The target is an Asp23/Gls24 family envelope stress response protein from Bacillota, possibly a single domain of it: MPSGDTMAQEYVLIQPDHAHLGQIALTKEVFEMIARIACEEEDGVAGLDVGPLKRPVLCKIQDNLLNVHVEVKIKYGSNVSKVCEDLQLKIFQAVLQMTDLKCNLIDIKVAGFAFNAH

The starting binder is a nanobody, numbered sequentially along its chain rather than by an antibody scheme: QVQLVESGGGLVQAGGSLRLSCAASESISSFPIMGWFRQAPGPEREFVATIKISDGETYYRNSVKGRFTISRDNAKNTVYLQMNNMKPEDTAVYYCAALKSVGLRIQGGFDYWGQGTQVTVSS

Backbone model:
């Protein structure tokens, strides 16, 4: 029997082109790159929670809904809630500006802090 | 209940200017982001510009950068879109939008929308 399972996608079709030129689609890796750059640019974010078995930026596309998941370290001494809220807004606006797509969900997990080692 | 009311639309010649206003029924400082979208006949609504209300940081669709400017006036609970050097492809119904809820998770798109104002750019 058919179920109502949501369909996972590897891309989002953003523009059906006129008949001569074909279509334009964005892969989930495009959104992962946008989110990664936003994390690198946000004040108070020390970096992504990188590691050999970790995937600190993950985008999932289901039924044309874009869900973004990032795992970050925060600079010690920062206001965690403010940094995370500002990061959510930066990712939301960056994706909207570059792709005309609105994120459905932006989850931020704080994996820890980074200290000023210098 | 939040209401957004757009004004300032109309007919303009190519190369001309218009200024759109979006008046909110409550303080705009309660919205993290406000913005403008537009819809031409046929295709879906497209992003034009957003502004982060707390600090004024702006984002623009590439085709309008350098021509359009989004701004806010918190005292008047109003967001503006200054449209300069207008082109026929800017012809659309322009909608104001506001995002109300921002937490550790953002759910969906913009929460509030205006009724739209028509902008027509003649050749």
């Amino acid at each position: 029997m058919p179920s109502g399972d949501t369909m996972a996608q590897e891309y989002v079709l953003i523009q059906p082109d006129h008949a001569h030129l074909g279509q334009i689609a964005l892969t989930k890796e495009v959104f992962e790159m946008i989110a990664r750059i936003a994390c690198e640019e946000e004040d108070g974010v020390a970096g992504l929670d990188v590691g050999p078995l970790k995937r600190p930026v993950l985008c999932k596309i289901q039924d044309n809904l874009l869900n973004v998941h990032v795992e970050v370290k925060i600079k010690y001494g920062s206001n965690v809630s403010k940094v995370c809220e500002d990061l959510q807004l930066k990712i939301f606006q960056a994706v909207l500006q570059m792709t005309d797509l609105k994120c459905n969900l932006i989850d931020i997990k704080v994996a820890g802090f980074a200290f000023n080692a210098h | 209940q939040v209401q957004l009311v757009e004004s300032g639309g109309g007919l303009v010649q190519a190369g001309g200017s218009l200024r759109l206003s979006c008046a909110a029924s409550e303080s705009i400082s309660s919205f993290p982001i406000m913005g403008w979208f537009r819809q031409a006949p046929g295709p879906e609504r497209e992003f034009v510009a957003t502004i982060k209300i707390s600090d004024g940081e702006t984002y623009y669709r590439n085709s309008v950068k350098g021509r359009f400017t989004i701004s806010r006036d918190n005292a008047k609970n109003t967001v503006y879109l200054q449209m300069n050097n207008m082109k026929p492809e800017d012809t659309a119904v322009y909608y104001c939008a506001a995002l109300k809820s921002v937490g550790l998770r953002i759910q969906g798109g913009f929460d509030y929308w205006g009724q739209g104002t028509q902008v027509t750019v003649s050749s």

All structures and outcomes here are computed predictions, untested by experiment.

The site centres on a target helix that presents a greasy stripe of Leu89, Phe92 and Leu96, bordered by Gln88, Gln93 and Gln97 and the charged Asp86 and Lys90. The nanobody covers the stripe with Pro32 and Ile33 of CDR1, framework Phe37 and Phe47, and Ile106 and Phe110 of CDR3. Its Lys52, Glu57 and Arg61 form salt bridges with target Asp86, Lys90 and Asp100, respectively. CDR3 also reaches a neighbouring loop and strand, where binder Gly108 meets target Asn104 and binder Arg105 pairs with target Asp107.

Under Ile33→Leu/Lys52→Arg/Tyr59→Phe/Ser101→Leu, the predicted affinity moves upward. In CDR2, Lys52 paired with target Asp86, whereas the longer arginine bridges to Glu42, hydrogen-bonds to the Asp86 backbone and still lies against Leu89, though close to the like-charged Lys90. Binder Phe59 adds target Ala94 to the tyrosine's contacts with Gln93 and Gln97. Leu101 gives CDR3 a contact with target Glu85 that serine lacked, and Leu33 keeps the isoleucine's partners. Binder Phe110, meanwhile, loses target Leu96 and Lys102. We can't apportion the gain from this mutant, and all four mutations go forward as the parent, the best design so far.

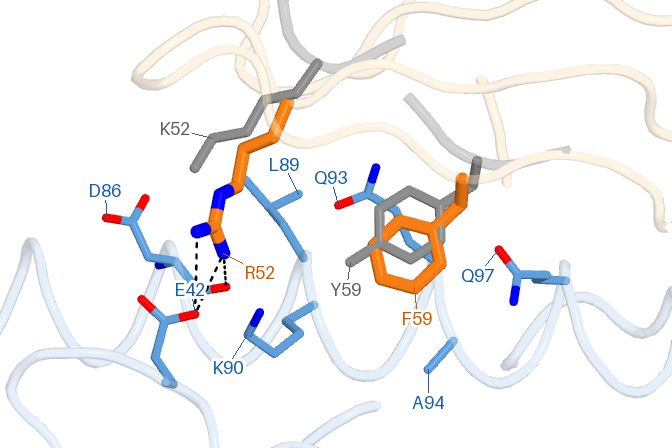
Lys52→Arg and Tyr59→Phe near target Glu42, Asp86, Gln93 and Gln97, with old side chains gray, new ones orange and target residues blue. Dashes in these pictures mark polar contacts in a single prediction; the text goes by what most predictions agree on, which may be fewer bonds.

For Ser54→Leu/Leu101→Met/Leu104→Tyr/Phe110→Gln, we'd expect binding to be far weaker than the parent's. The mutant can't be placed reliably, so we have only the old contacts to go on. Binder Leu101 and Leu104 lay against target Glu85, Leu104 also made a backbone hydrogen bond with Gln88, and Ser54 grazed Lys82 and Asp86. Putting a polar amide where Phe110 met target Phe92 is one plausible cost among several. The parent stays.

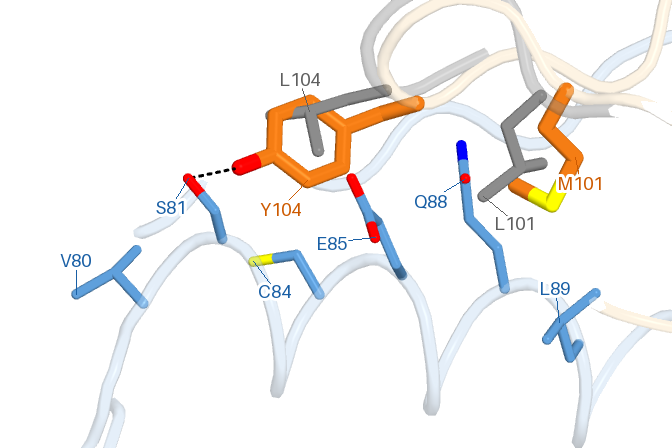
Leu104→Tyr and Leu101→Met beside target Cys84, Glu85, Gln88 and Leu89.

In this binder, Gly108→Ala is predicted to reduce binding. The glycine's main chain hydrogen-bonded to that of target Asn104, while alanine makes no lasting contact, and the salt bridge from binder Arg105 to target Asp107 goes too. Glycine probably allows a backbone shape or close approach that a methyl group hinders, and we keep it.

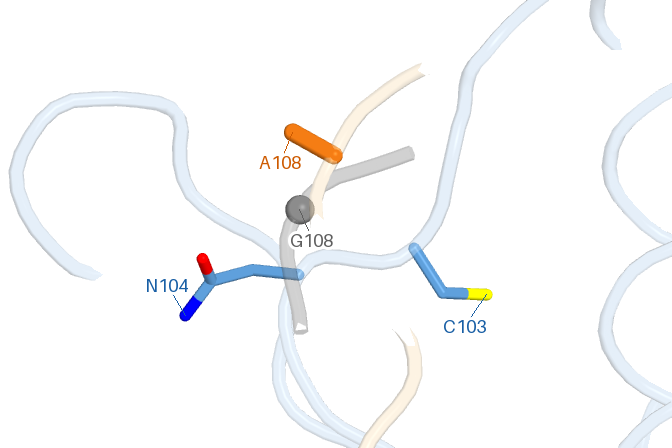
Gly108→Ala with target Cys103 and Asn104.

With Arg52→Gln/Arg105→His/Ile106→Tyr, the modelled affinity falls steeply. No trustworthy complex emerges. The arginines paired with target Glu42 and Asp107, and neither replacement offers the same reach or dependable charge. Tyrosine also adds bulk where Ile106 fitted against target Gln88 and Phe92. Any of these could be responsible, and none is kept.

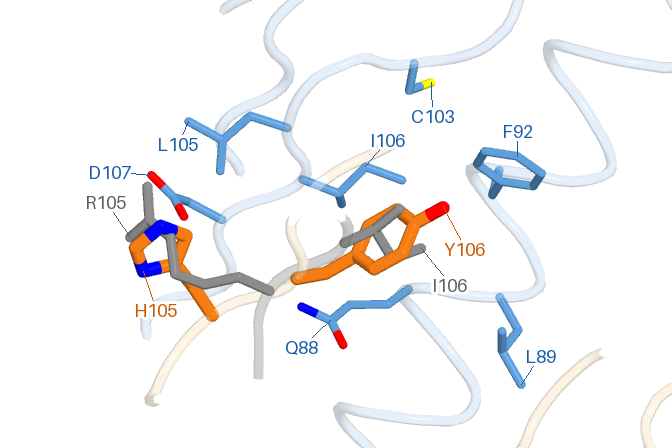
Ile106→Tyr and Arg105→His near target Gln88, Phe92, Leu105 and Asp107.

For Leu101→Met, we'd expect binding on par with the parent's. Leucine touched target Glu85, and the flexible methionine extends to Gln88 and Leu89 as well, to no apparent benefit. Either aliphatic side chain seems to suit this spot, so methionine alone is unlikely to explain the earlier mutant that contained it. Leucine stays.

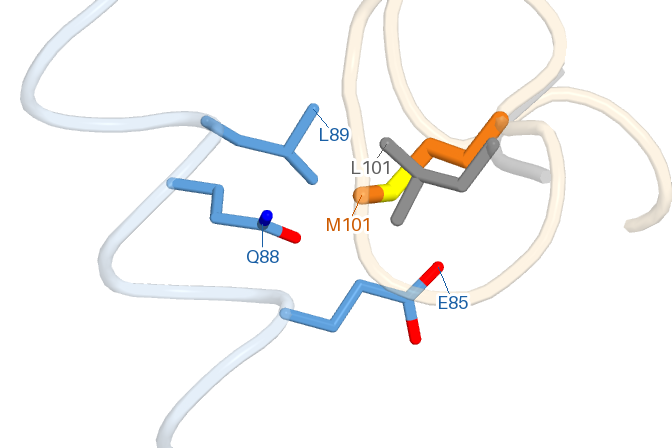
Leu101→Met alongside target Glu85, Gln88 and Leu89.

Arg52→Gly/Arg105→Gln/Gly108→Ser sharply reduces predicted binding. The binding mode becomes uncertain. This combination removes the charges facing target Glu42 and Asp107 and puts a side chain on the glycine that met target Asn104. CDR2 and CDR3 may both lose their footing, though we can't separate the effects, and the parent stands.

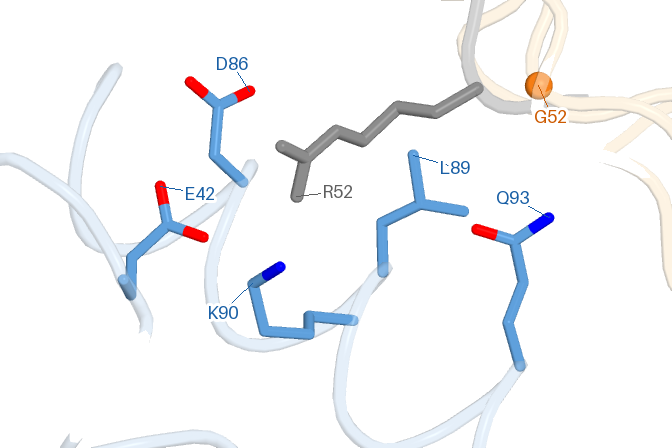
Arg52→Gly near target Glu42, Asp86, Leu89 and Lys90.

Under Gly109→Ala, the computed affinity moves downward. This CDR3 glycine only brushed target Phe92, and alanine brushes Lys102 instead. Such marginal contacts don't explain the loss; perhaps the loop needs glycine's backbone freedom here too. The mutation is dropped.

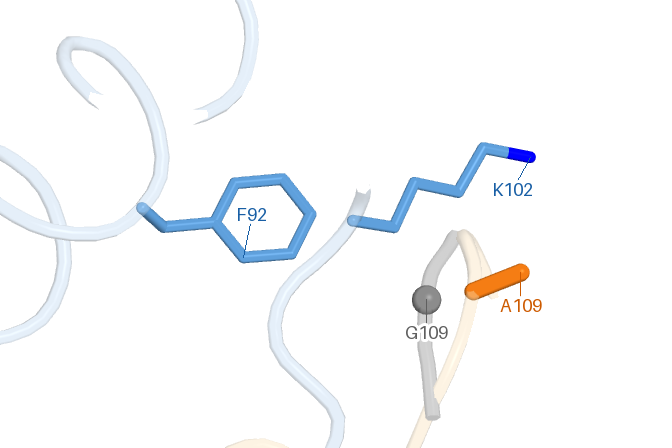
Gly109→Ala with target Phe92 and Lys102.

For Arg52→Val, we'd expect much weaker binding than the parent's. This single change is enough to leave the nanobody without a dependable placement. Valine is short and nonpolar, so it can reproduce neither the salt bridge to target Glu42 nor the hydrogen bond to the Asp86 backbone. Those polar contacts appear to outweigh any repulsion from target Lys90, and arginine stays.

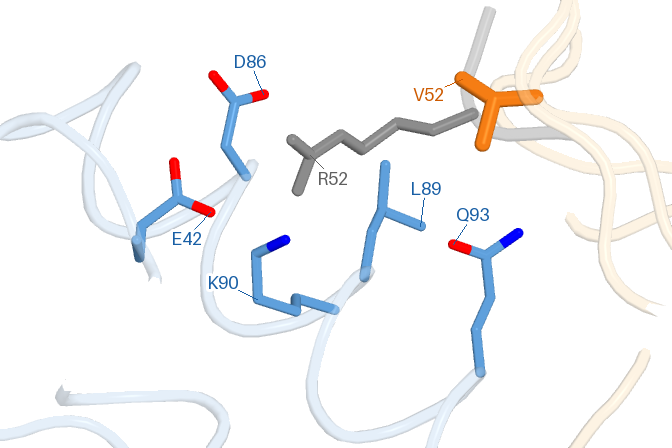
Arg52→Val near target Glu42, Asp86, Leu89 and Lys90.

In this binder, Pro32→Ser boosts predicted binding. Both residues rest against target Leu89. Elsewhere, binder Leu101 now reaches Leu89 too, while binder Tyr60 loses a backbone hydrogen bond with target Gln97. These shifts don't clearly account for the gain, though removing proline's constraint may let CDR1 settle better on the helix. This mutant becomes the parent.

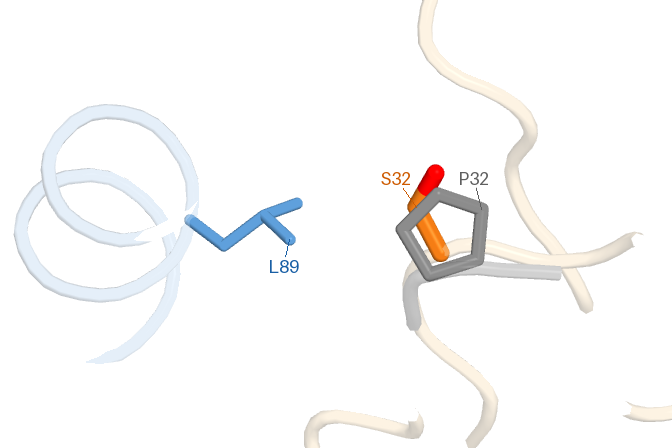
Pro32→Ser next to target Leu89.

Under Thr50→Ser/Ser54→Glu/Leu101→Phe/Gly109→Phe, the predicted affinity drops a long way. The complex is too uncertain to read new contacts from. In the parent, Thr50 hydrogen-bonds to target Gln93 and Ser54 to Asp86, so glutamate at 54 would face another acid. The phenylalanines might crowd target Glu85 and Leu89 at position 101, and Phe92 at 109, where even alanine was unfavourable. No single cause is isolated, and we keep the parent.

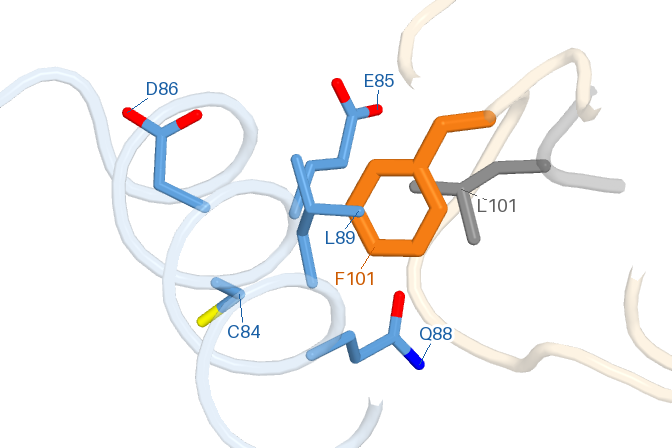
Leu101→Phe beside target Glu85, Gln88 and Leu89.

For Ile51→Tyr/Lys100→Arg/Val102→Arg, we'd expect stronger binding than the parent's. Binder position 51 only skims target Gln93 with either side chain, and CDR3 positions 100 and 102 make no sustained contact before or after. The visible change is that binder Tyr60 regains its backbone hydrogen bond with target Gln97. The benefit may be indirect, through loop shape or overall charge, but the contacts don't settle it. All three mutations enter the new parent.

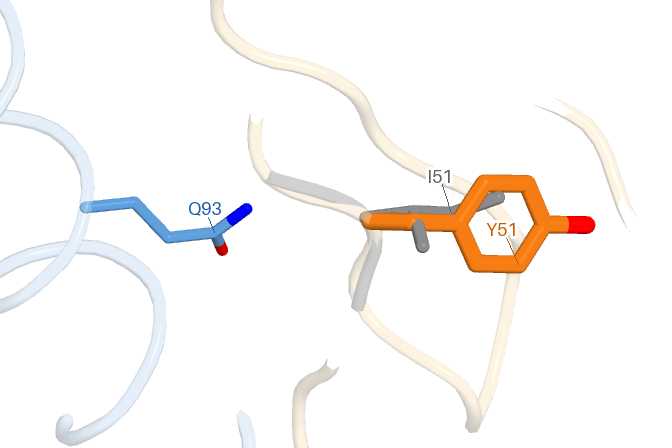
Ile51→Tyr with target Gln93.

Arg52→Glu/Ser54→Tyr/Ile106→Ser greatly reduces modelled binding. No convincing arrangement is found. Glutamate reverses the charge facing target Glu42 and Asp86, tyrosine replaces the small hydrogen-bond partner of Asp86, and serine takes a hydrophobic contact away from target Phe92. Given the valine mutant, losing Arg52 might suffice, so we learn little about the other two positions. The parent is unchanged.

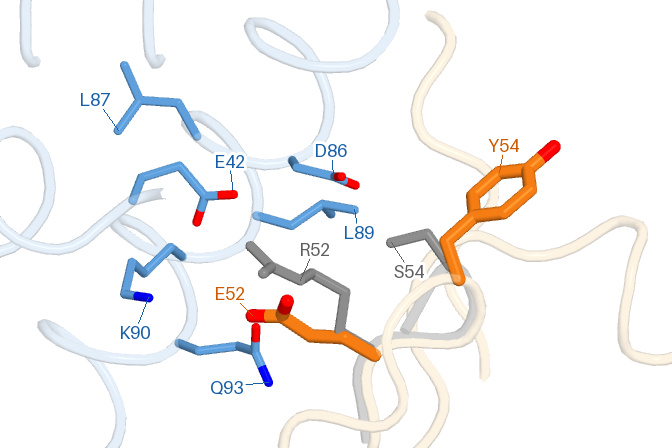
Arg52→Glu and Ser54→Tyr, laid onto the earlier design's pose, near target Glu42, Asp86 and Lys90.

Under Ser32→Ala/Tyr51→Ile/Arg52→Lys, the computed affinity declines. Ala32 still touches target Leu89 and Ile51 still skims Gln93. Lysine pairs with target Asp86 but gives up Glu42, while binder Ser54 loses its hydrogen bond to Asp86 and binder Glu57 its backbone bond with Gln93. The loss is milder than in mutants lacking a positive charge at 52, which suggests that lysine partly substitutes, although the other mutations may contribute. We stay with the parent.

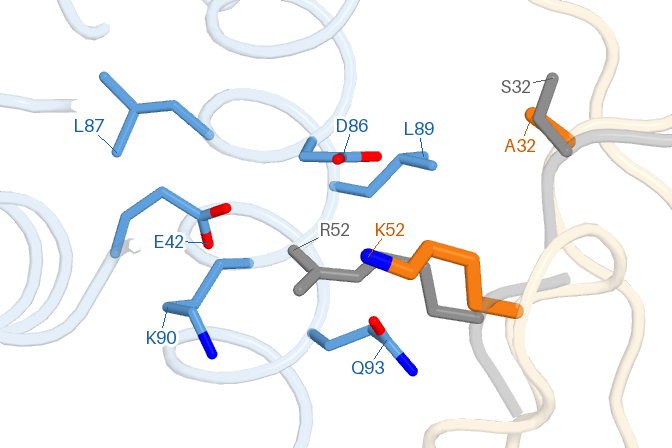
Arg52→Lys and Ser32→Ala near target Glu42, Asp86 and Leu89.

For Tyr51→Pro, we'd expect binding to match the parent's. Proline grazes target Gln93 as tyrosine did, and binder Thr50 still hydrogen-bonds to that glutamine, now through backbone. That such different residues fare alike suggests the aromatic ring does little for the interface. Tyrosine is retained.

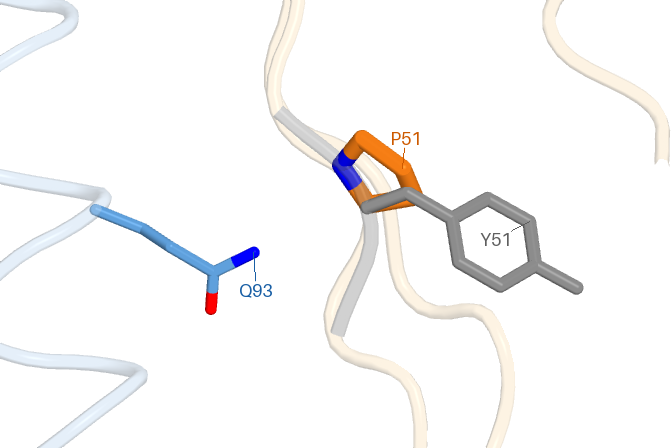
Tyr51→Pro with target Gln93.

In this binder, Leu33→Ile is predicted to weaken binding. Both isomers touch target Leu89, Phe92 and Gln93. With isoleucine, binder Leu99 gains a contact with Phe92, but binder Glu57 and Asn62 lose their hydrogen bonds with target Gln93 and Gln97. Branching closer to the backbone may seat the nanobody a little differently on the helix. This reversion isolates a preference for leucine, which stays.

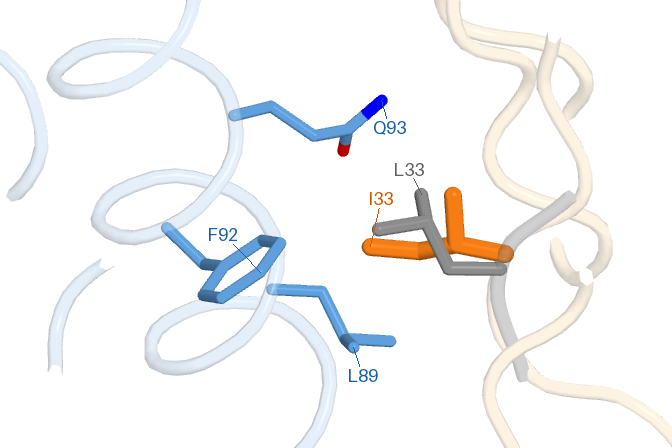
Leu33→Ile against target Leu89, Phe92 and Gln93.

Under Arg52→Tyr, the predicted affinity moves far downward. Tyrosine lies against target Leu89 and Gln93, hydrogen-bonding to the backbone of the first and to the second. However, the arginine's links to target Glu42 and Asp86 are gone, binder Ser54 also lets go of Asp86, and binder Leu33 loses Gln93. New neutral contacts apparently can't replace a positive charge at this acidic patch, and the mutation is dropped.

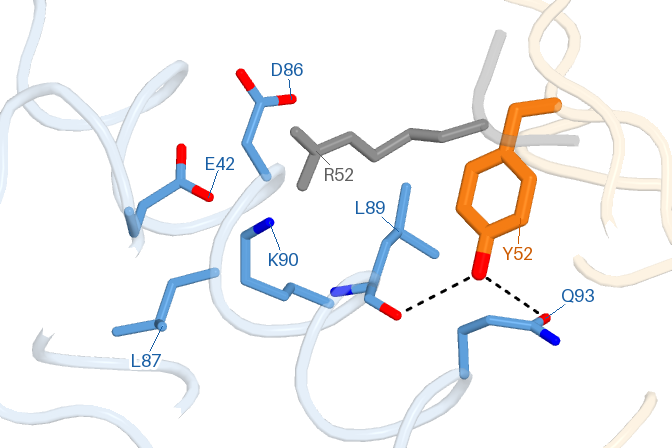
Arg52→Tyr near target Glu42, Asp86, Leu89 and Gln93.

The best design overall is the parent established by Ile51→Tyr/Lys100→Arg/Val102→Arg, which also carries Pro32→Ser/Ile33→Leu/Lys52→Arg/Tyr59→Phe/Ser101→Leu. It is predicted to bind far better than the starting nanobody, with moderate confidence in the modelled interface.

Its sequence is: QVQLVESGGGLVQAGGSLRLSCAASESISSFSLMGWFRQAPGPEREFVATYRISDGETFYRNSVKGRFTISRDNAKNTVYLQMNNMKPEDTAVYYCAALRLRGLRIQGGFDYWGQGTQVTVSS

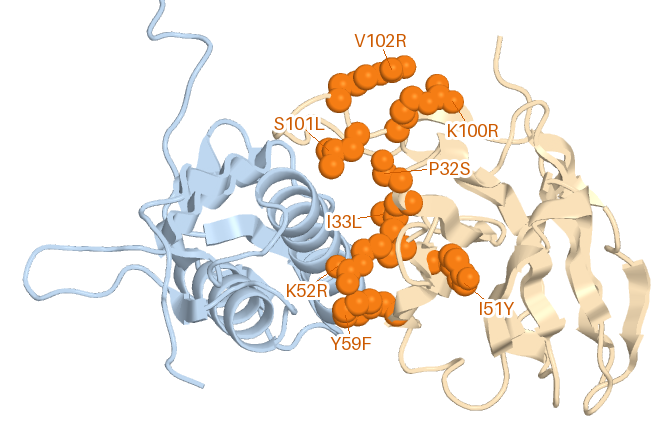
The whole final complex, with the target pale blue, the binder pale orange and side chains that differ from the start as orange spheres.

The predictions favor a binder that covers the target's Leu89, Phe92 and Leu96 with hydrophobic side chains and meets the charges around them. The clearest preference is for a long, positive side chain at binder position 52, preferably arginine, facing target Glu42 and Asp86. On the stripe, leucine is favored over isoleucine at binder position 33, with serine over proline beside it at 32. Leucine or methionine serves at 101, and position 51 looks tolerant. Binder Phe37, Phe47, Ile106 and Phe110 complete the cover, Phe59 lies over target Ala94, Thr50 and Ser54 supply hydrogen bonds, and Glu57, Arg61 and Arg105 pair with target Lys90, Asp100 and Asp107, though none of these was tested alone. In CDR3, the predictions favor glycine at both 108 and 109. What they disfavor most clearly is losing the positive charge at 52 or adding even a methyl group to either glycine.